Side-chain edits to a minibinder against an HTH arsR-type domain-containing protein

The target was a bacterial HTH arsR-type domain-containing protein.

Target sequence: MQQHATDTRLSADQASSLLKALADPTRQRILLQLGKGERCVCDLTSDLDLAQSKLSFHLRVLKESGLVSDRQSGRWIYYRLEPLMIRDLETWLSDLRRHCSTAAAPCCD

Starting binder sequence: SLKAHYRERVAELRERYGDRFADSLNFLLDLIENGADSDDELREMMETGLDFFGKDHGLDAAELKEFFRPQ

Computed backbone of the complex, before any changes:
């Protein structure tokens, strides 16, 4: 496996967008529910005790970020986490950790 | 009010960018006005919406945020 620092899966802008999407307590609660599996909007509203307009806003933010997707089946809308986007974020974080214990080079003379 | 300020700014953008764009922003405002519990939360939700909707329409989010900033 090559260990290059030249390629990352997420650009700086993409990583910033994902981090902004995660940096809200309400969206974190939604993501934890979706971590248990796909959920319909009705169940999310009930389980999270949120006004539907507030839930709809946050789901739209999460969808625009790429962290979740939706599908319609009959009259029901279902949301799920996007596992490839989660993996890309995990990779981004792992790259930060990779060399954090490397000692500094000696200063110039 | 903060709500009236945002609606006035959307009306100005309608003249420049057309009805479809302005209607999209008004739908966003409907969600945050019905969902926010305070003016502080309304401001935070609006800035979040502009971050994600500005990119979706190819507009600079920082410019949109400044345009919507209350005086």
């Amino acid at each position: 496996m090559q260990q290059h620092a030249t390629d990352t899966r997420l650009s700086a802008d993409q990583a910033s967008s994902l981090l902004k999407a995660l940096a809200d307590p309400t969206r974190q609660r939604i993501l934890l529910q979706l971590g248990k599996g796909e959920r319909c909007v009705c169940d999310l509203t009930s389980d999270l005790d949120l006004a539907q307009s507030k839930l709809s806003f946050h789901l739209r933010v999460l969808k625009e970020s790429g962290l979740v997707s939706d599908r319609q089946s009959g009259r029901w809308i279902y949301y799920r986490l996007e596992p490839l986007m989660i993996r890309d974020l995990e990779t981004w974080l792992s790259d930060l950790r990779r060399h954090c214990s490397t000692a500094a080079a000696p200063c110039c003379d | 009010s903060l709500k009236a300020h945002y609606r006035e700014r959307v009306a100005e953008l309608r003249e420049r960018y057309g009805d479809r764009f302005a209607d999209s922003l008004n739908f966003l405002l409907d969600l945050i006005e019905n969902g926010a519990d305070s003016d502080d939360e309304l401001r935070e939700m609006m800035e979040t919406g502009l971050d994600f909707f500005g990119k979706d329409h190819g507009l600079d989010a920082a410019e949109l945020k400044e345009f919507f900033r209350p005086q």

Every structure described here, and every gain, loss or tie in binding, was computed rather than measured.

1. After G35Y, the binder was predicted to bind far more loosely than the starting design, the first baseline. Binder Gly35, in the loop after helix 2, had made backbone hydrogen bonds to target Ser53 and Lys54. The mutant had no reliable bound position, perhaps because this close approach needed the small size or backbone freedom of glycine.

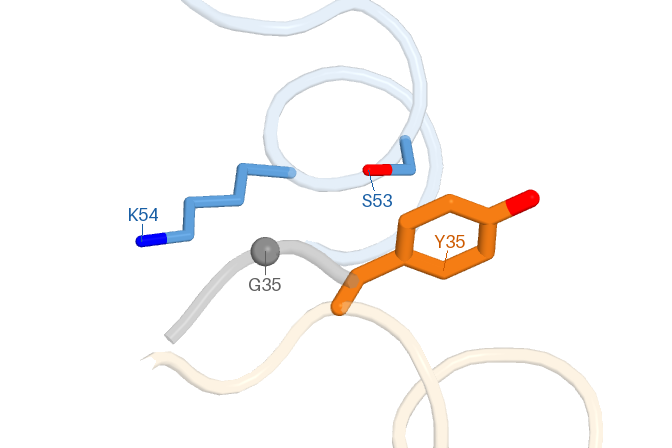
G35Y beside target Ser53 and Lys54, with the old residue in gray, the new side chain in orange and target residues in blue. In every panel, a dashed line is a polar contact in that particular model; the text goes by what most predictions agree on, which may be fewer bonds.

2. Checked computationally, N34L looked like a large downgrade. Binder Asn34, on helix 2, had formed a backbone hydrogen bond to target Ser53, and with leucine the binder could not be placed with confidence. Leucine can make the same backbone bond, so that contact alone did not explain the loss.

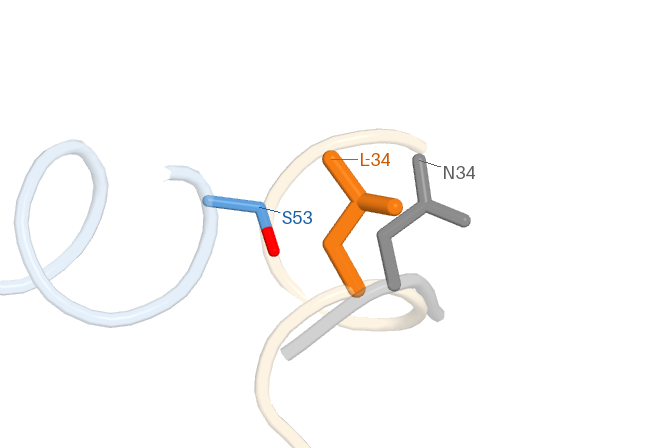
N34L laid onto the baseline pose, next to target Ser53.

3. Given T48M, the binder was expected to bind the target much worse. Thr48, on binder helix 3, had rested against target Phe57 and Val61. Methionine suits such nonpolar neighbors in principle, but no convincing complex emerged, suggesting that the longer side chain did not fit.

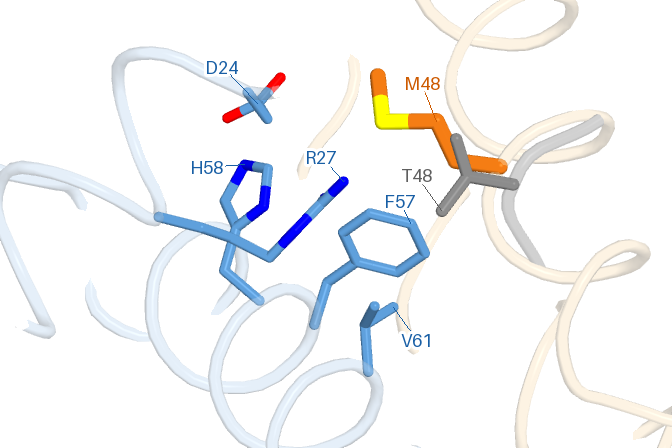
T48M among target residues including Phe57, His58 and Val61.

4. After E41V, predicted binding fell steeply. Glu41, on binder helix 3, had formed a salt bridge with target Lys54. Valine is short and uncharged, and losing that pairing may have been why the mutant found no dependable pose.

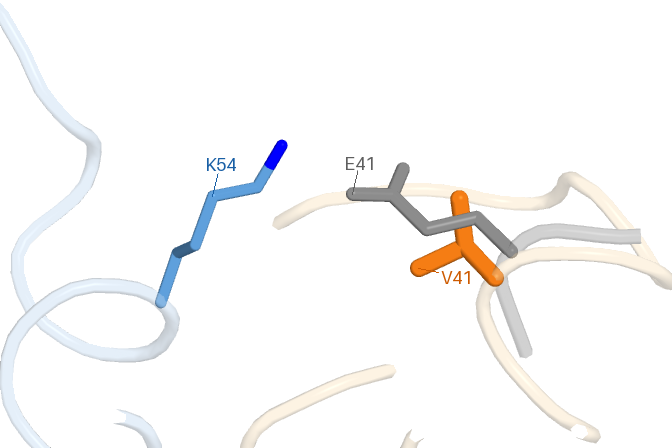
E41V overlaid on the baseline pose, with target Lys54.

5. In the modelling, L31S came out as a major downgrade. Leu31, on binder helix 2, had lain against the ring of target Phe57. Small, polar serine probably offered too little nonpolar surface to cover that ring, and the binder's placement became uncertain.

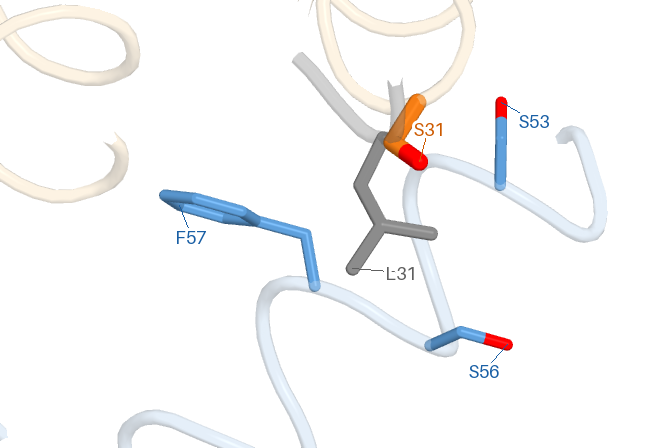
L31S near target Ser53, Ser56 and Phe57.

6. With F52T, the binder was predicted to bind far worse. Phe52, on binder helix 3, had spread across target Lys20, Ala21, Val61, Glu64 and Ser65. Threonine gave no trustworthy complex, presumably because its short, branched side chain could not span that surface.

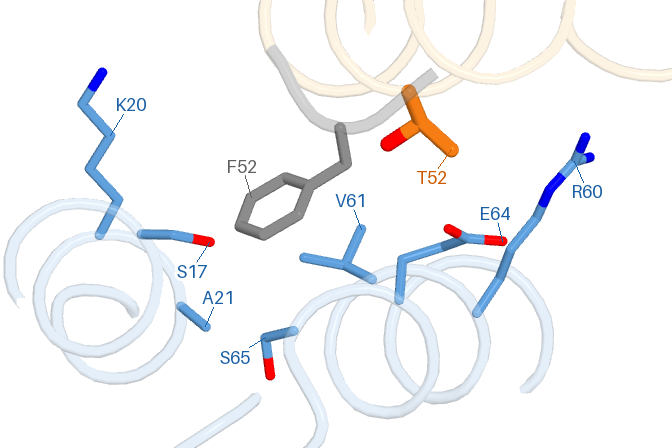
F52T with target residues including Lys20, Ala21, Val61, Glu64 and Ser65.

7. After F52M, the binder was expected to bind about as before. Binder Met52 kept the contacts with target Val61 and Glu64 and added Arg60, but gave up Lys20, Ala21 and Ser65. Binder Asp51 also lost its salt bridge to target Lys20. A long, flexible nonpolar side chain apparently could stand in for the ring, but with no clear gain, the baseline kept Phe52.

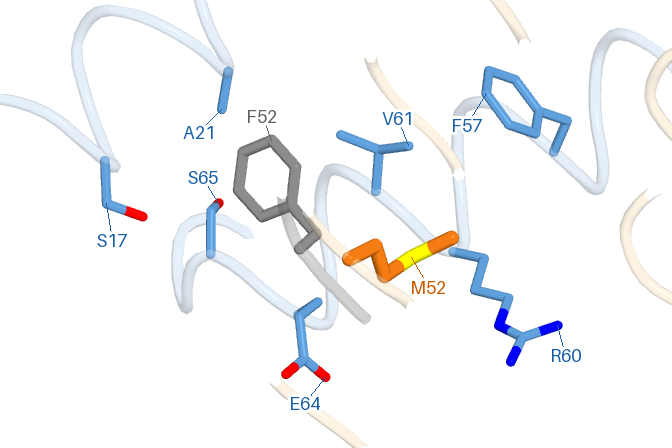
F52M with target residues including Arg60, Val61 and Glu64.

8. Checked computationally, D37F looked like a severe step down. Asp37, in the binder loop before helix 3, had shared target Lys54 with binder Glu41 as a salt-bridge partner. Phenylalanine replaced that charge with a bulky ring, a plausible reason why no well-defined binding mode remained.

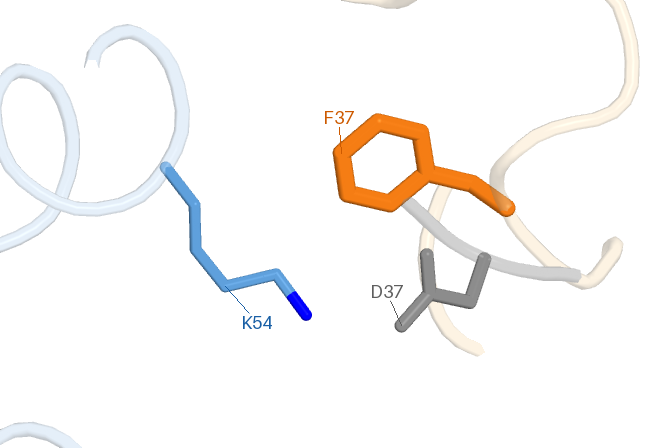
D37F laid onto the baseline pose, beside target Lys54.

9. Given E41H, the binder was predicted to hold the target much more weakly. Histidine is polar but mostly uncharged at neutral pH, so it could not reproduce the salt bridge from binder Glu41 to target Lys54. The pose was again unresolved, which suggested that polarity alone was not enough.

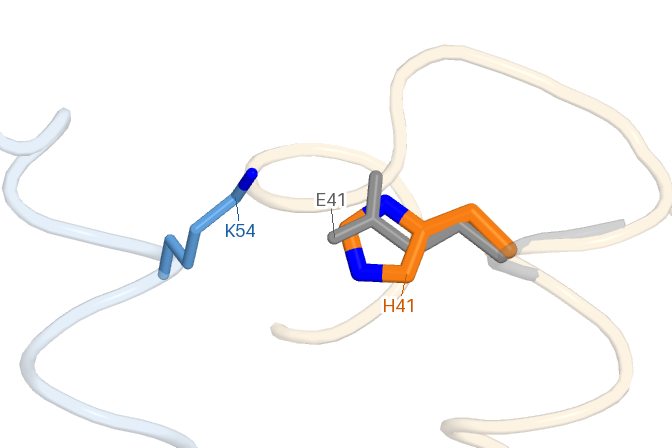
E41H superimposed on the baseline pose, with target Lys54.

10. After G35D, computed binding was far weaker. Aspartate might have paired with target Lys54, yet no credible arrangement replaced the one in which binder Gly35 bonded to target Ser53 and Lys54. Since tyrosine had fared similarly, the loop seemed to depend on glycine itself.

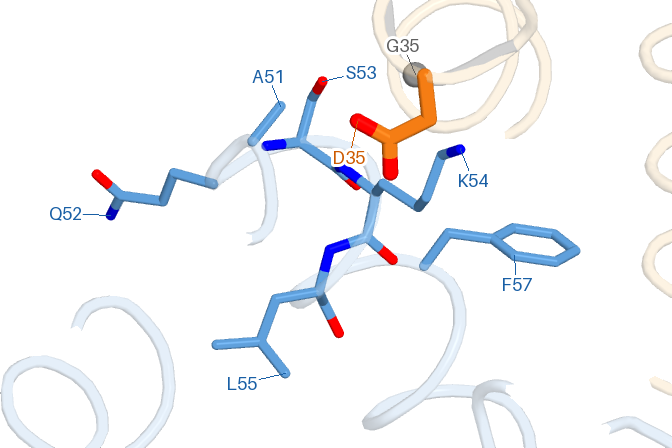
G35D laid onto the baseline pose, with target residues including Ser53 and Lys54.

11. Once modelled, L31Y looked like a downgrade, though a less drastic one than serine. Binder Tyr31 still touched target Phe57, but the pose moved. Binder Phe27 gained packing and Asp30 a hydrogen bond with target Ser53, and binder Phe52 reached target Phe57. In exchange, binder Leu28 and Ile32 left target Phe57, and binder Thr48 left target Val61. The larger ring may have displaced better packing than it created.

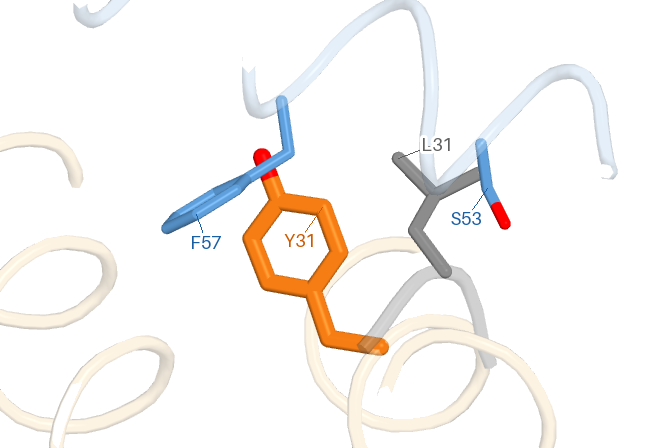
L31Y with target Ser53 and Phe57, the old binder laid onto the new pose.

12. With N34S, the binder was expected to bind much worse. Serine kept this helix 2 position polar, but the binder no longer had a reliable placement, whereas its Asn34 had made a backbone bond to target Ser53. Asparagine may have helped shape the end of the helix in a way that neither serine nor leucine could.

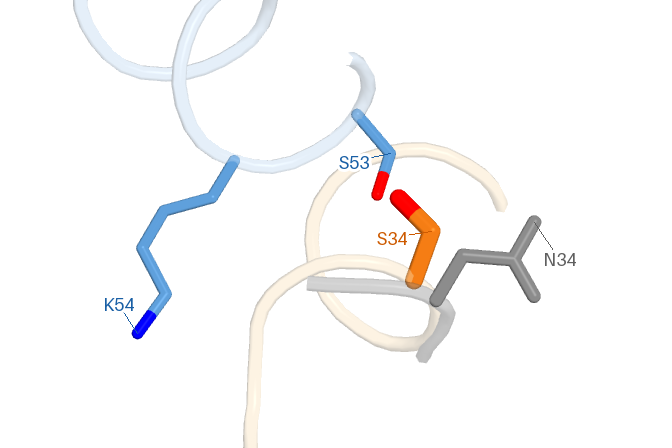
N34S overlaid on the baseline pose, near target Ser53 and Lys54.

13. After E41Y, the binder was predicted to bind far more loosely. Tyrosine offered reach and a hydroxyl group, but lacked the charge that binder Glu41 had presented to target Lys54, and no convincing complex formed. Valine, histidine and tyrosine together pointed to a need for the acid.

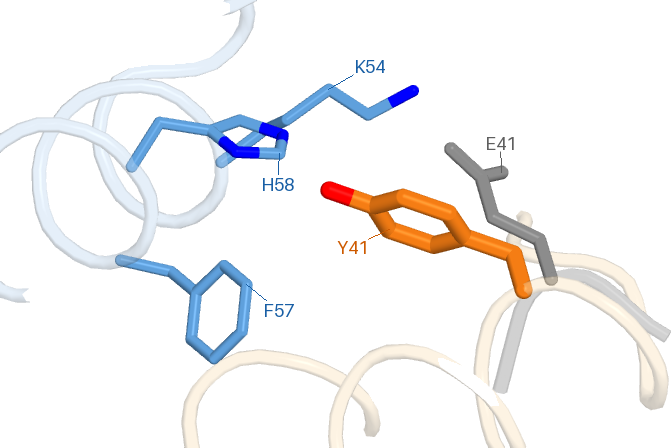
E41Y laid onto the baseline pose, with target Lys54, Phe57 and His58.

14. Checked computationally, F52W looked like an upgrade, and it became the baseline. The pose shifted, and binder Trp52 left target Lys20, Ala21 and Ser65 to lie against Phe57, Arg60 and Val61. It also hydrogen-bonded to target Glu64, as an indole NH can and a phenyl ring cannot. Binder Phe27 met target Ser53 and Phe57, while binder Leu28 and Ile32 lost touch with that Phe57. Binder Asp56 gained a salt bridge to target Arg60, and binder Glu44 was no longer near the like charge of target Asp24. The broad ring and the better charge pairing probably both helped.

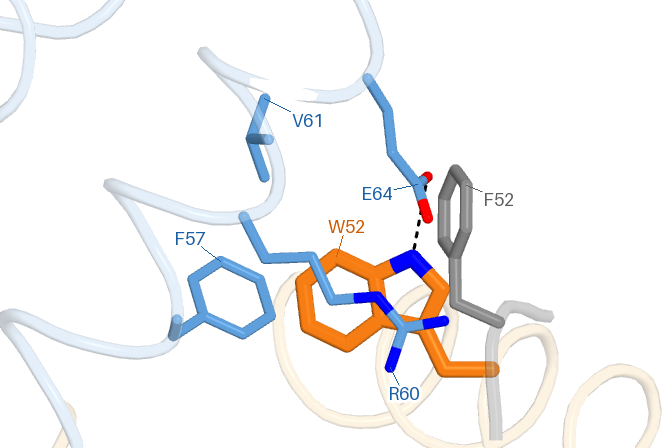
F52W with target Phe57, Arg60, Val61 and Glu64, the old binder laid onto the new pose.

15. Given G49T, the binder was predicted to bind better than the Trp52 baseline, and this edit was also carried forward. Position 49, on binder helix 3, only grazed target Phe57 as either glycine or threonine, so direct contact did not explain the gain. Binder Trp52, about a turn away, now also packed against target Glu64. Replacing a flexible glycine may have steadied the helix and helped seat that ring.

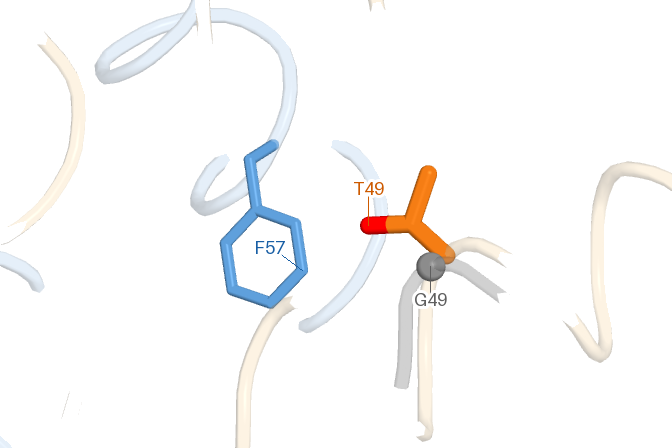
G49T beside target Phe57.

16. After N34E, the binder was expected to bind far more loosely than the F52W+G49T baseline. In that baseline, binder Asn34 only brushed target Ala51 and Lys54, yet glutamate left the complex without a dependable pose. Such faint contacts did not account for the loss, although a structural role for asparagine would fit all three replacements.

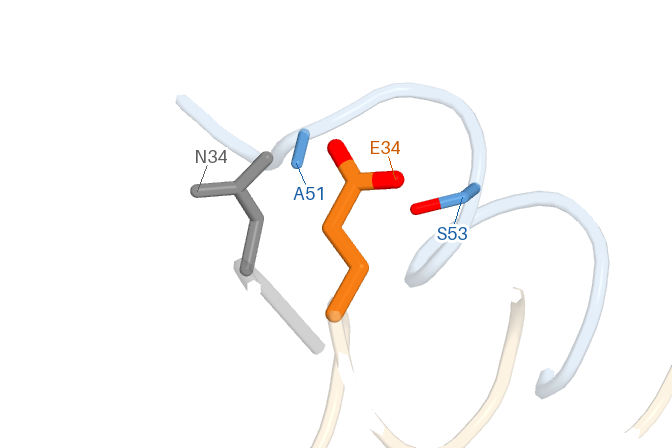
N34E near target Ala51 and Ser53.

The best design was F52W+G49T, which had a confidently modelled interface and was predicted to bind far better than the start.

Final binder sequence: SLKAHYRERVAELRERYGDRFADSLNFLLDLIENGADSDDELREMMETTLDWFGKDHGLDAAELKEFFRPQ

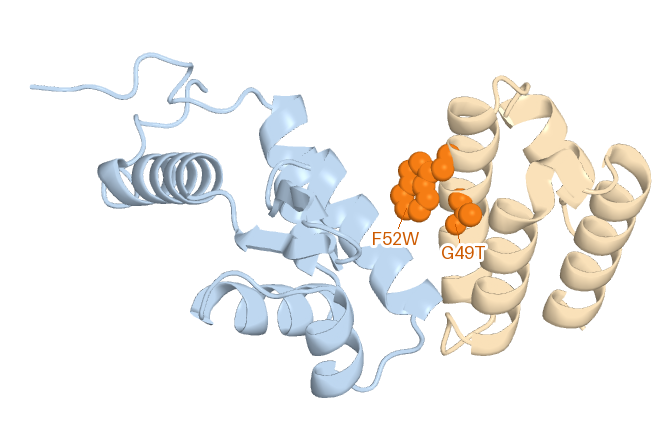
The whole final complex, with the target in pale blue, the binder in pale orange and the side chains from F52W+G49T as orange spheres.

The predictions favored a binder that covered target Phe57 with Phe27 and Leu31 from helix 2 and Met45, Thr48 and Trp52 from helix 3. Binder position 52 needed a large, mostly nonpolar side chain, and did best with tryptophan, which also reached target Arg60 and Val61 and hydrogen-bonded to Glu64. Alongside it, threonine was preferred to glycine at binder position 49. Polar pairs bordered this patch: binder Asp30 with target Ser53, binder Asp37 with target Lys54, and binder Asp56 with target Arg60.

The predictions also favored keeping binder Asn34, Gly35, Asp37 and Glu41, where every replacement tried was very costly. The last three were edited only before the pose shifted, and in the final complex Glu41 lay near the like-charged target Asp24 without its earlier salt bridge, so its value there remained untested. The other binder edits to avoid were small polar residues at 31 or 52, tyrosine at 31 and methionine at 48.